# A helical minibinder against a Streptomyces ESAT-6-like protein

The starting design was a 63-residue minibinder that laid two helices along the helices of an ESAT-6-like protein from Streptomyces. Nothing here was measured: all structures and effects on binding were computed.

Target: MTDRVEECRKDLNNLKRFADEIDKTLDAVDATSGTDAWQGPAGDRFRKEWNGRRKAIHDALDAARGQYNKILQRVQDEESKKKSGAAK

Starting design: SKREKIDLLRRQQDNMSKITKIVLRMIRRTPGDDDDDDDDLRTIIEAMSVASNPVDELMAAAQ

A model of the two together, with the target as the first chain:
Amino acid sequence: MTDRVEECRKDLNNLKRFADEIDKTLDAVDATSGTDAWQGPAGDRFRKEWNGRRKAIHDALDAARGQYNKILQRVQDEESKKKSGAAK
Amino acid sequence: SKREKIDLLRRQQDNMSKITKIVLRMIRRTPGDDDDDDDDLRTIIEAMSVASNPVDELMAAAQ
């Protein structure tokens, strides 16, 4: 059962790493996609689509972190109950 | 610059795919009896799928 807790921790750590990489990528694309860097109708269309996609990515990452933490806490609580409460 | 954007978007797509796999594992670990948690996780998967749209589609909109 400790394998399940450790597996969840590994997944959370990996999620944090990948989220950091994505945040850096979002900033880099922003830097190369501004009006000064990319002018014209093609740039305008890209910025419109990118702005929506950027927000969706950021919101999904925040939600995933919150949801994963809830599941990790539940798994930890169940394991703690087994070790302490099962001794009844 | 355009090539640089394509490379960045592909790396972002790869990382989103990796996070999607982690979220799918969370759904499998969570019992299906709690529909609210499953709905939240499914919403996250849908958002990641939208954000992982093919680089070609995004760059085509820019052309």

The binder's first helix ran from target T32 and W38, past F18, to the acidic E7 and D11. Its second helix returned from target R74, along I71 and I57, to F46.

## The first helix

Step 1 introduced K5→V + Q12→I, and predicted affinity improved greatly. Binder V5 gave up lysine's hydrogen bond to the target T32 backbone but reached F46, while binder I12 traded target I57 for I22 and L26. Branched hydrophobic side chains plausibly suited these nonpolar surfaces, though the binder also shifted and neither mutation was tested alone. This became the current lead.

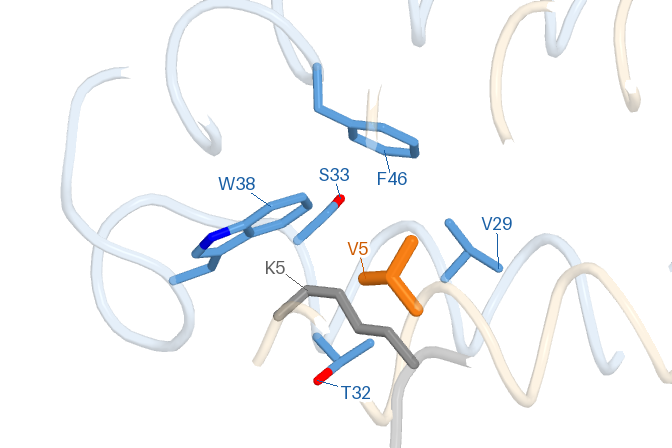
K5→V near target T32, W38 and F46, with the old side chain gray, the new one orange and target residues blue. These views use one predicted model apiece and draw its polar contacts as dashes; the description keeps to bonds found in a majority of the models.

According to the prediction, E4→L + I22→K + D36→S bound about as well as the current lead, which stayed. Binder L4 lost glutamate's hydrogen bond to target T32, and binder K22 exchanged contact with target N14 and F18 for a salt bridge to D11. These changes may have cancelled out.

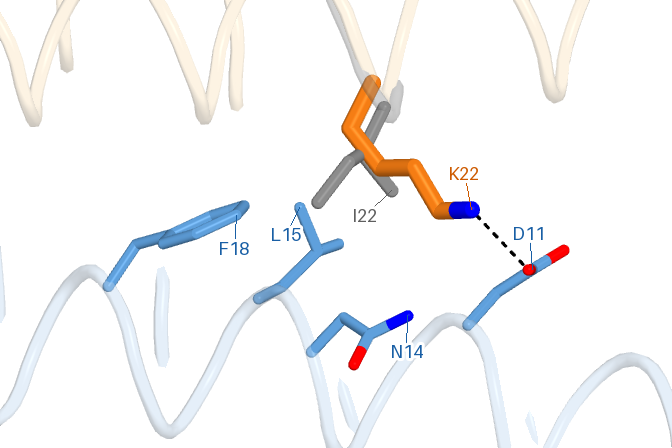
I22→K near target D11, N14, L15 and F18.

The model suggested that E4→S + V5→S + I12→Y greatly diminished binding. Binder S5 hydrogen-bonded to target T32 but left W38 and F46, and binder Y12 moved off target T25 and L26. Lost hydrophobic packing was a likely cause.

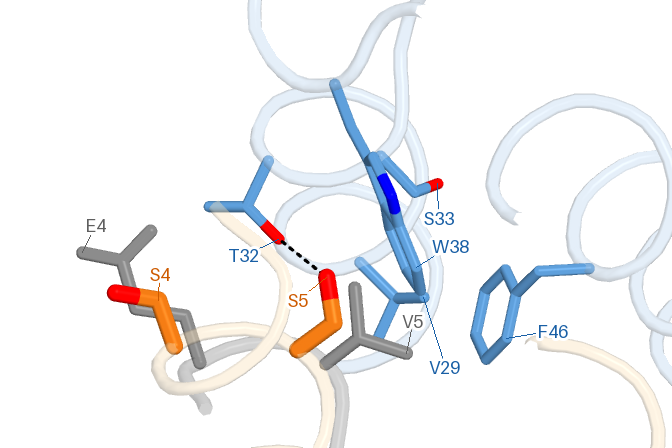
V5→S + E4→S near target T32, W38 and F46.

Against the target, K2→H + L9→I was predicted to perform far worse than the current lead. Binder H2 still met target W38 and binder I9 rested against target F46, but binder S1 and E4 lost their hydrogen bonds to target T32. The start of the helix may have been unseated.

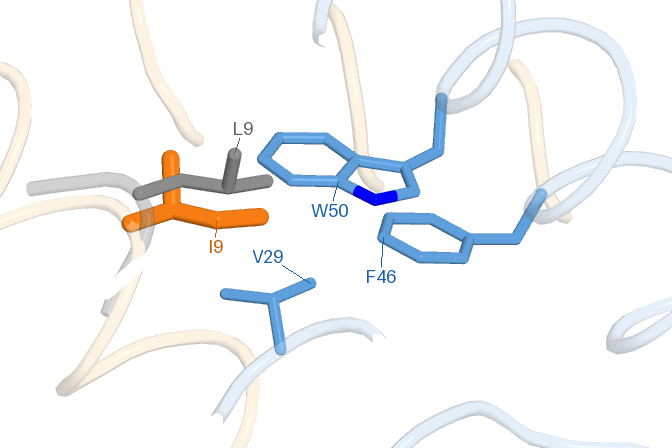
L9→I near target V29, F46 and W50.

What E4→Y + L9→R did to modelled binding was reduce it sharply. Binder R9 found no stable partner, the binder shifted, and its hydrogen bonds to target T32 disappeared again. A charge probably fitted poorly beside target V29 and F46, although the tyrosine may have contributed.

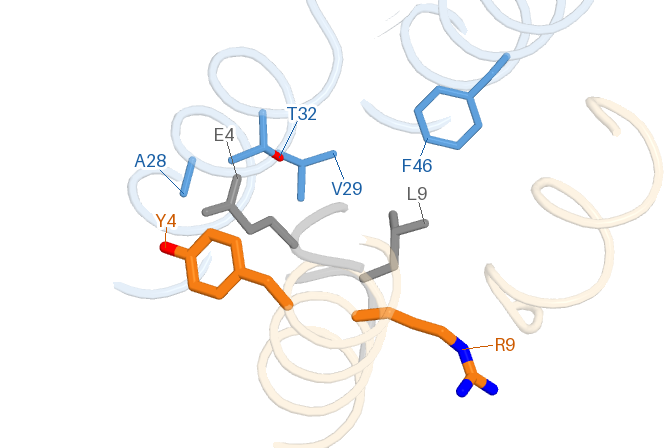
E4→Y + L9→R near target V29, T32 and F46.

## Along both helices

Step 6 brought K2→Q + D36→E + A61→L, and predicted affinity improved. Binder Q2 stayed against target W38, and binder E36 only grazed target R74, as before. Binder L61 kept target F46 and added E49, so the larger side chain may have covered more surface, though its effect was not isolated. All three mutations entered the current lead.

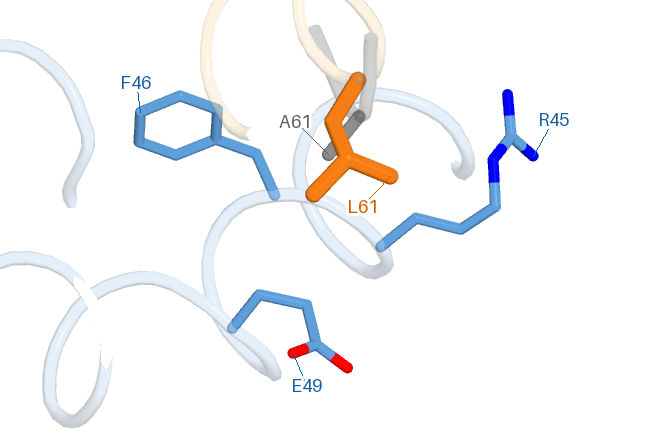
A61→L near target R45, F46 and E49.

By the prediction, Q2→E + I22→T bound much like the current lead, and it was not kept. Binder E2 retained target W38, while the smaller binder T22 lost target F18. Binder S1 also lost hydrogen bonds to target T32, so that loss need not be costly by itself.

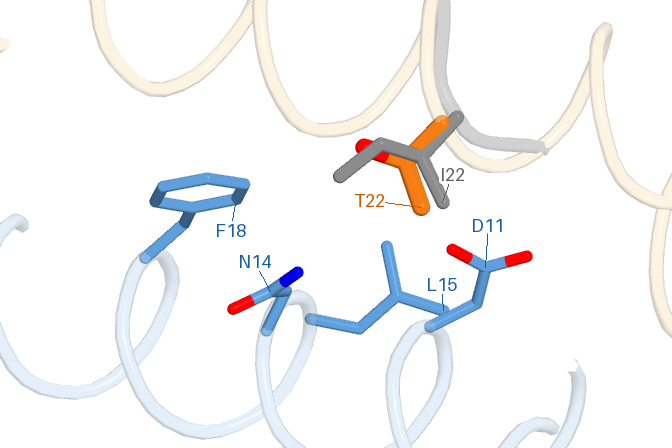
I22→T near target D11, L15 and F18.

From what the model said, K18→F + E36→D + A47→W likely had little effect on binding. The binder's new phenylalanine met target F18, as lysine had. Binder W47 added target A63, but binder I44 lost target A64. The bulk seemed to redistribute contact, and the current lead stood.

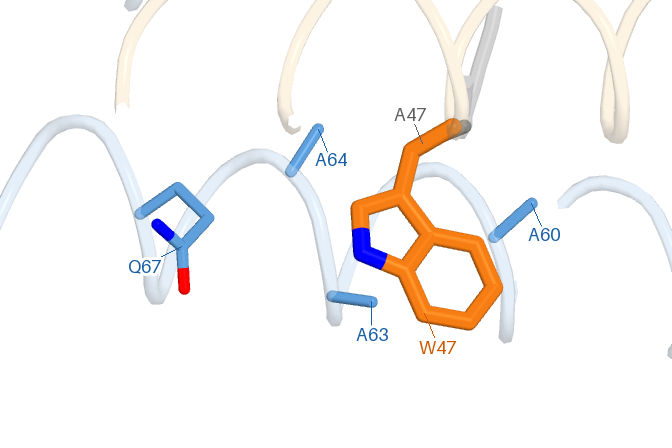
A47→W near target A60, A63 and A64.

G32→K + E46→S + M59→K performed far worse than the current lead in the prediction. None of these binder positions held a stable contact with the target before or after, and binder R11 even gained a salt bridge to target E21. The contacts did not explain this result.

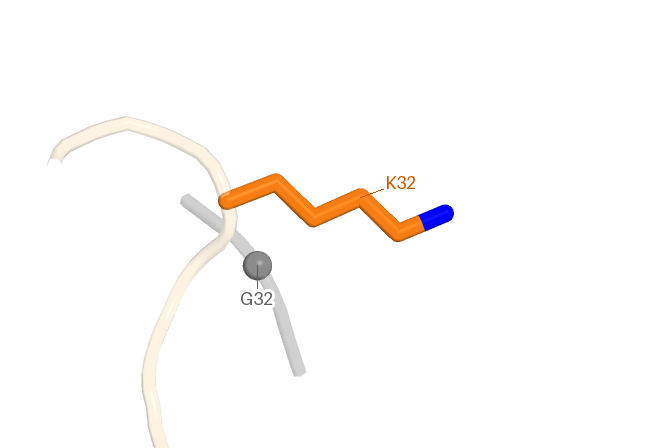
G32→K, with no target residue close enough to draw.

The computed effect of S1→E + A47→M was a large drop in binding. The backbone of binder S1 had hydrogen-bonded to target T32 and A37, whereas E1 made no lasting contact, and binder V5 lost target W38. Binder M47 traded target A64 for D59 and A63. A loosened N-terminus was one plausible cause.

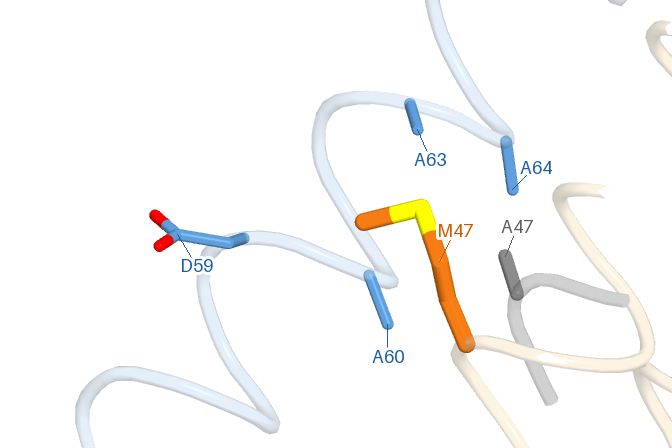
A47→M near target D59, A60, A63 and A64.

## Around target W50 and R53

Step 11 tried E4→D + L58→E, and predicted affinity worsened greatly. Binder L58 had lain against target F46, W50 and R53. Glutamate formed a salt bridge with target R53 but lost W50 and sat near the like-charged E49, probably a poor trade on an aromatic surface. The shorter binder D4 also lost the hydrogen bond to target T32.

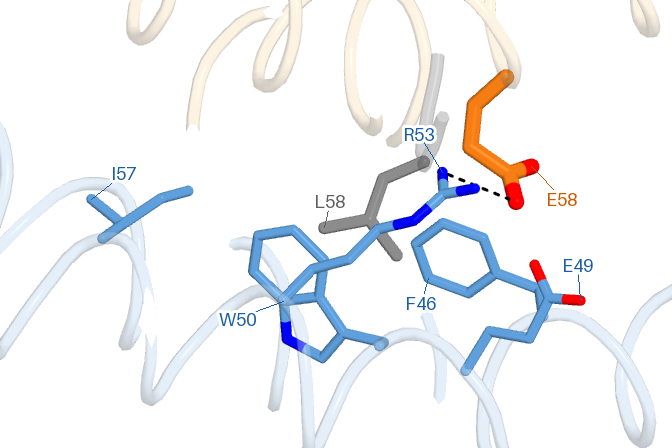
L58→E near target F46, E49, W50 and R53.

According to the model, D38→I + P54→A bound about as well as the current lead, which remained. Binder position 38 had no stable target contact either way. Binder A54 lost target A56 but kept R53 and I57, which apparently sufficed.

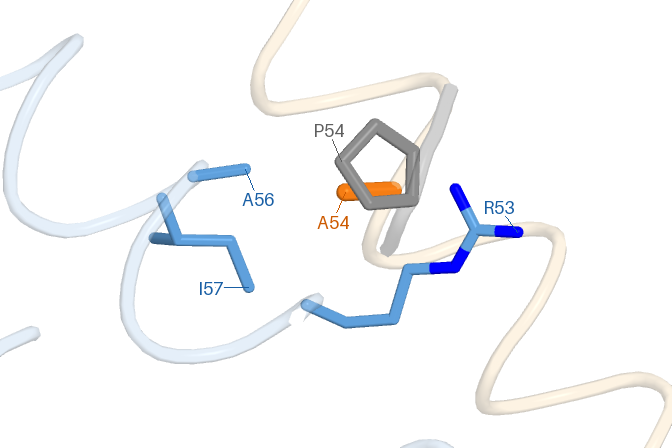
P54→A near target R53, A56 and I57.

## Facing the target's N-terminal helix

The model indicated that L8→S + R25→V + L41→Q likely diminished binding. Binder S8 only brushed target T25, A28 and V29, where leucine had nestled. Binder V25 lost the salt bridge to target D11, and binder Q41 scarcely reached target I71. Any of these losses could have mattered.

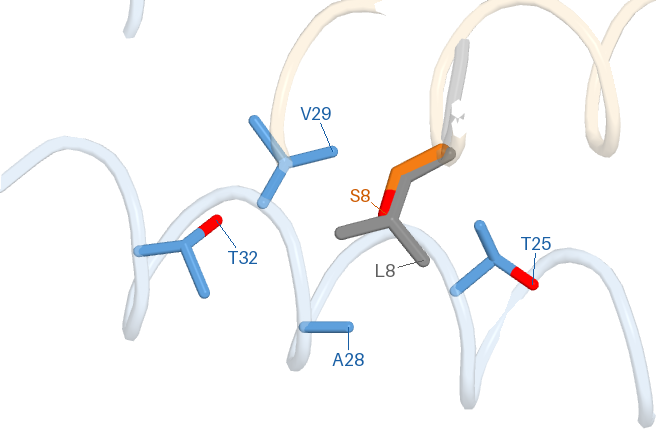
L8→S near target T25, A28 and V29.

Against the target, K18→M + M26→R was computed to be on par with the current lead, and it was not carried forward. Binder M18 kept target F18. Binder R26 exchanged target L12 for C8 and formed a salt bridge with D11, perhaps offsetting the one lost between binder D40 and target K70.

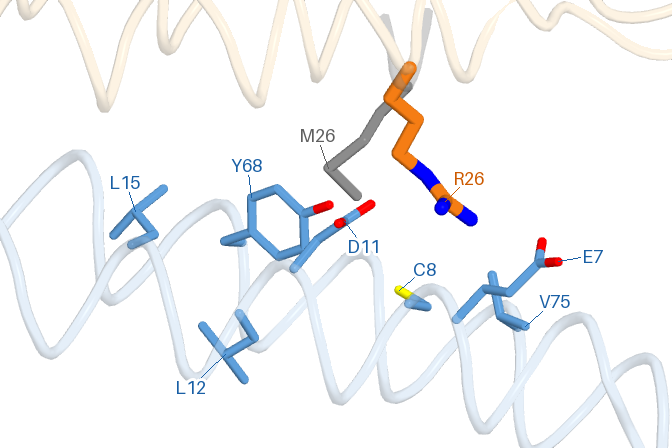
M26→R near target C8, D11 and L12.

What L8→Y + R25→L + V55→M did to predicted binding was weaken it greatly. Binder Y8 extended to target T32, possibly crowding binder S1 and E4, which lost their hydrogen bonds there. Binder L25 gave up the salt bridge to target D11, and binder M55 held target I57 only loosely.

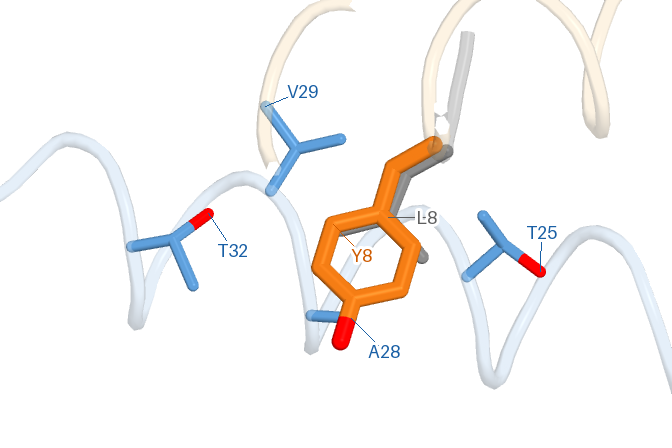
L8→Y near target T25, A28, V29 and T32.

## Target I71 and the middle of the interface

Step 16 made I22→T + D40→R, and predicted affinity improved. Binder R40 gained a hydrogen bond to target Q67 and lay along K70 and I71, although a like-charge pairing replaced the salt bridge to K70. Binder T22 again lost target F18. Since I22→T had appeared in a neutral step, arginine was the likelier contributor, though it was never tested alone. This became the current lead.

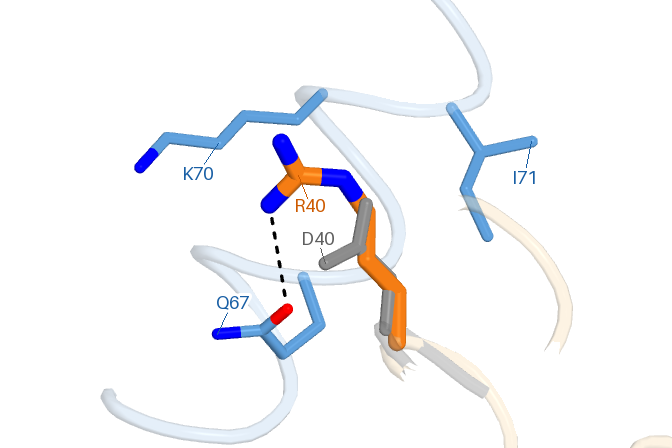
D40→R near target Q67, K70 and I71.

According to the prediction, I12→Y + L41→Y bound far worse than the current lead. Binder Y41 kept target I71, but binder Y12 left target T25 and L26 for I22 and I57. Both steps containing Y12 fared badly, suggesting that the ring fitted this site poorly.

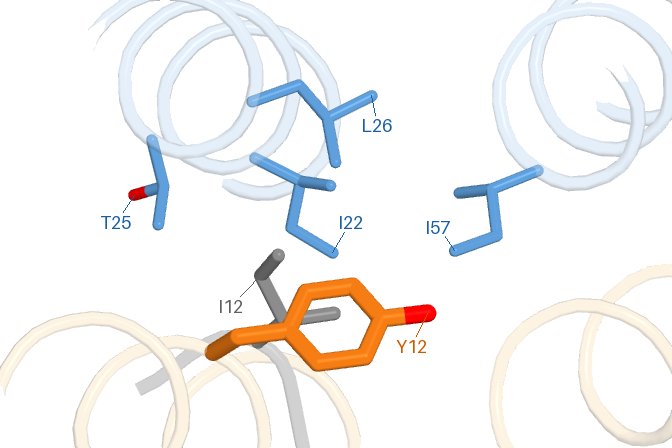
I12→Y near target I22, T25, L26 and I57.

## The whole interface

The best design came from step 16 and was predicted to bind far better than the start. It carried K2→Q + K5→V + Q12→I + I22→T + D36→E + D40→R + A61→L.

Final design: SQREVIDLLRRIQDNMSKITKTVLRMIRRTPGDDDEDDDRLRTIIEAMSVASNPVDELMALAQ

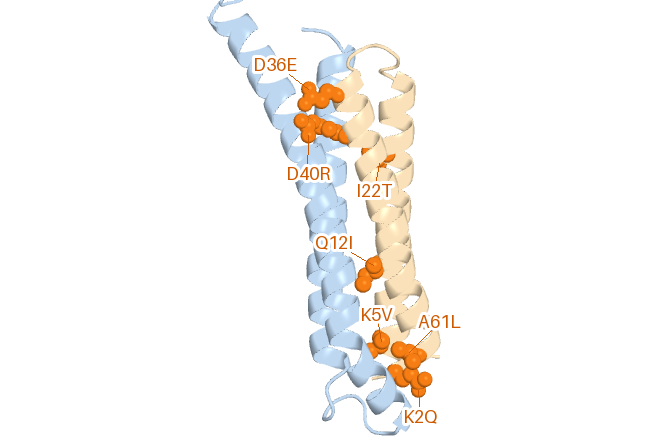
The final complex, with the target pale blue, the binder pale orange and side chains that differ from the start as orange spheres.

Because mutations came in groups, single-position preferences remained inferences. The predictions favored moderately sized aliphatic side chains at binder V5, L8, L9 and I12, facing the target from T25 to F46, and leucines at binder 58 and 61 beside target F46. Around this core they favored polar partners: binder S1 and E4 for target T32, binder R25 and R29 for the acidic patch at target D11, binder R40 for target Q67, and acidic residues for target R74. Binder positions 18, 22 and 36 tolerated variety. The predictions disfavored designs with serine at binder 5 or 8, tyrosine at 8 or 12, or a charge at 9 or 58, and even isoleucine at 9 warranted caution.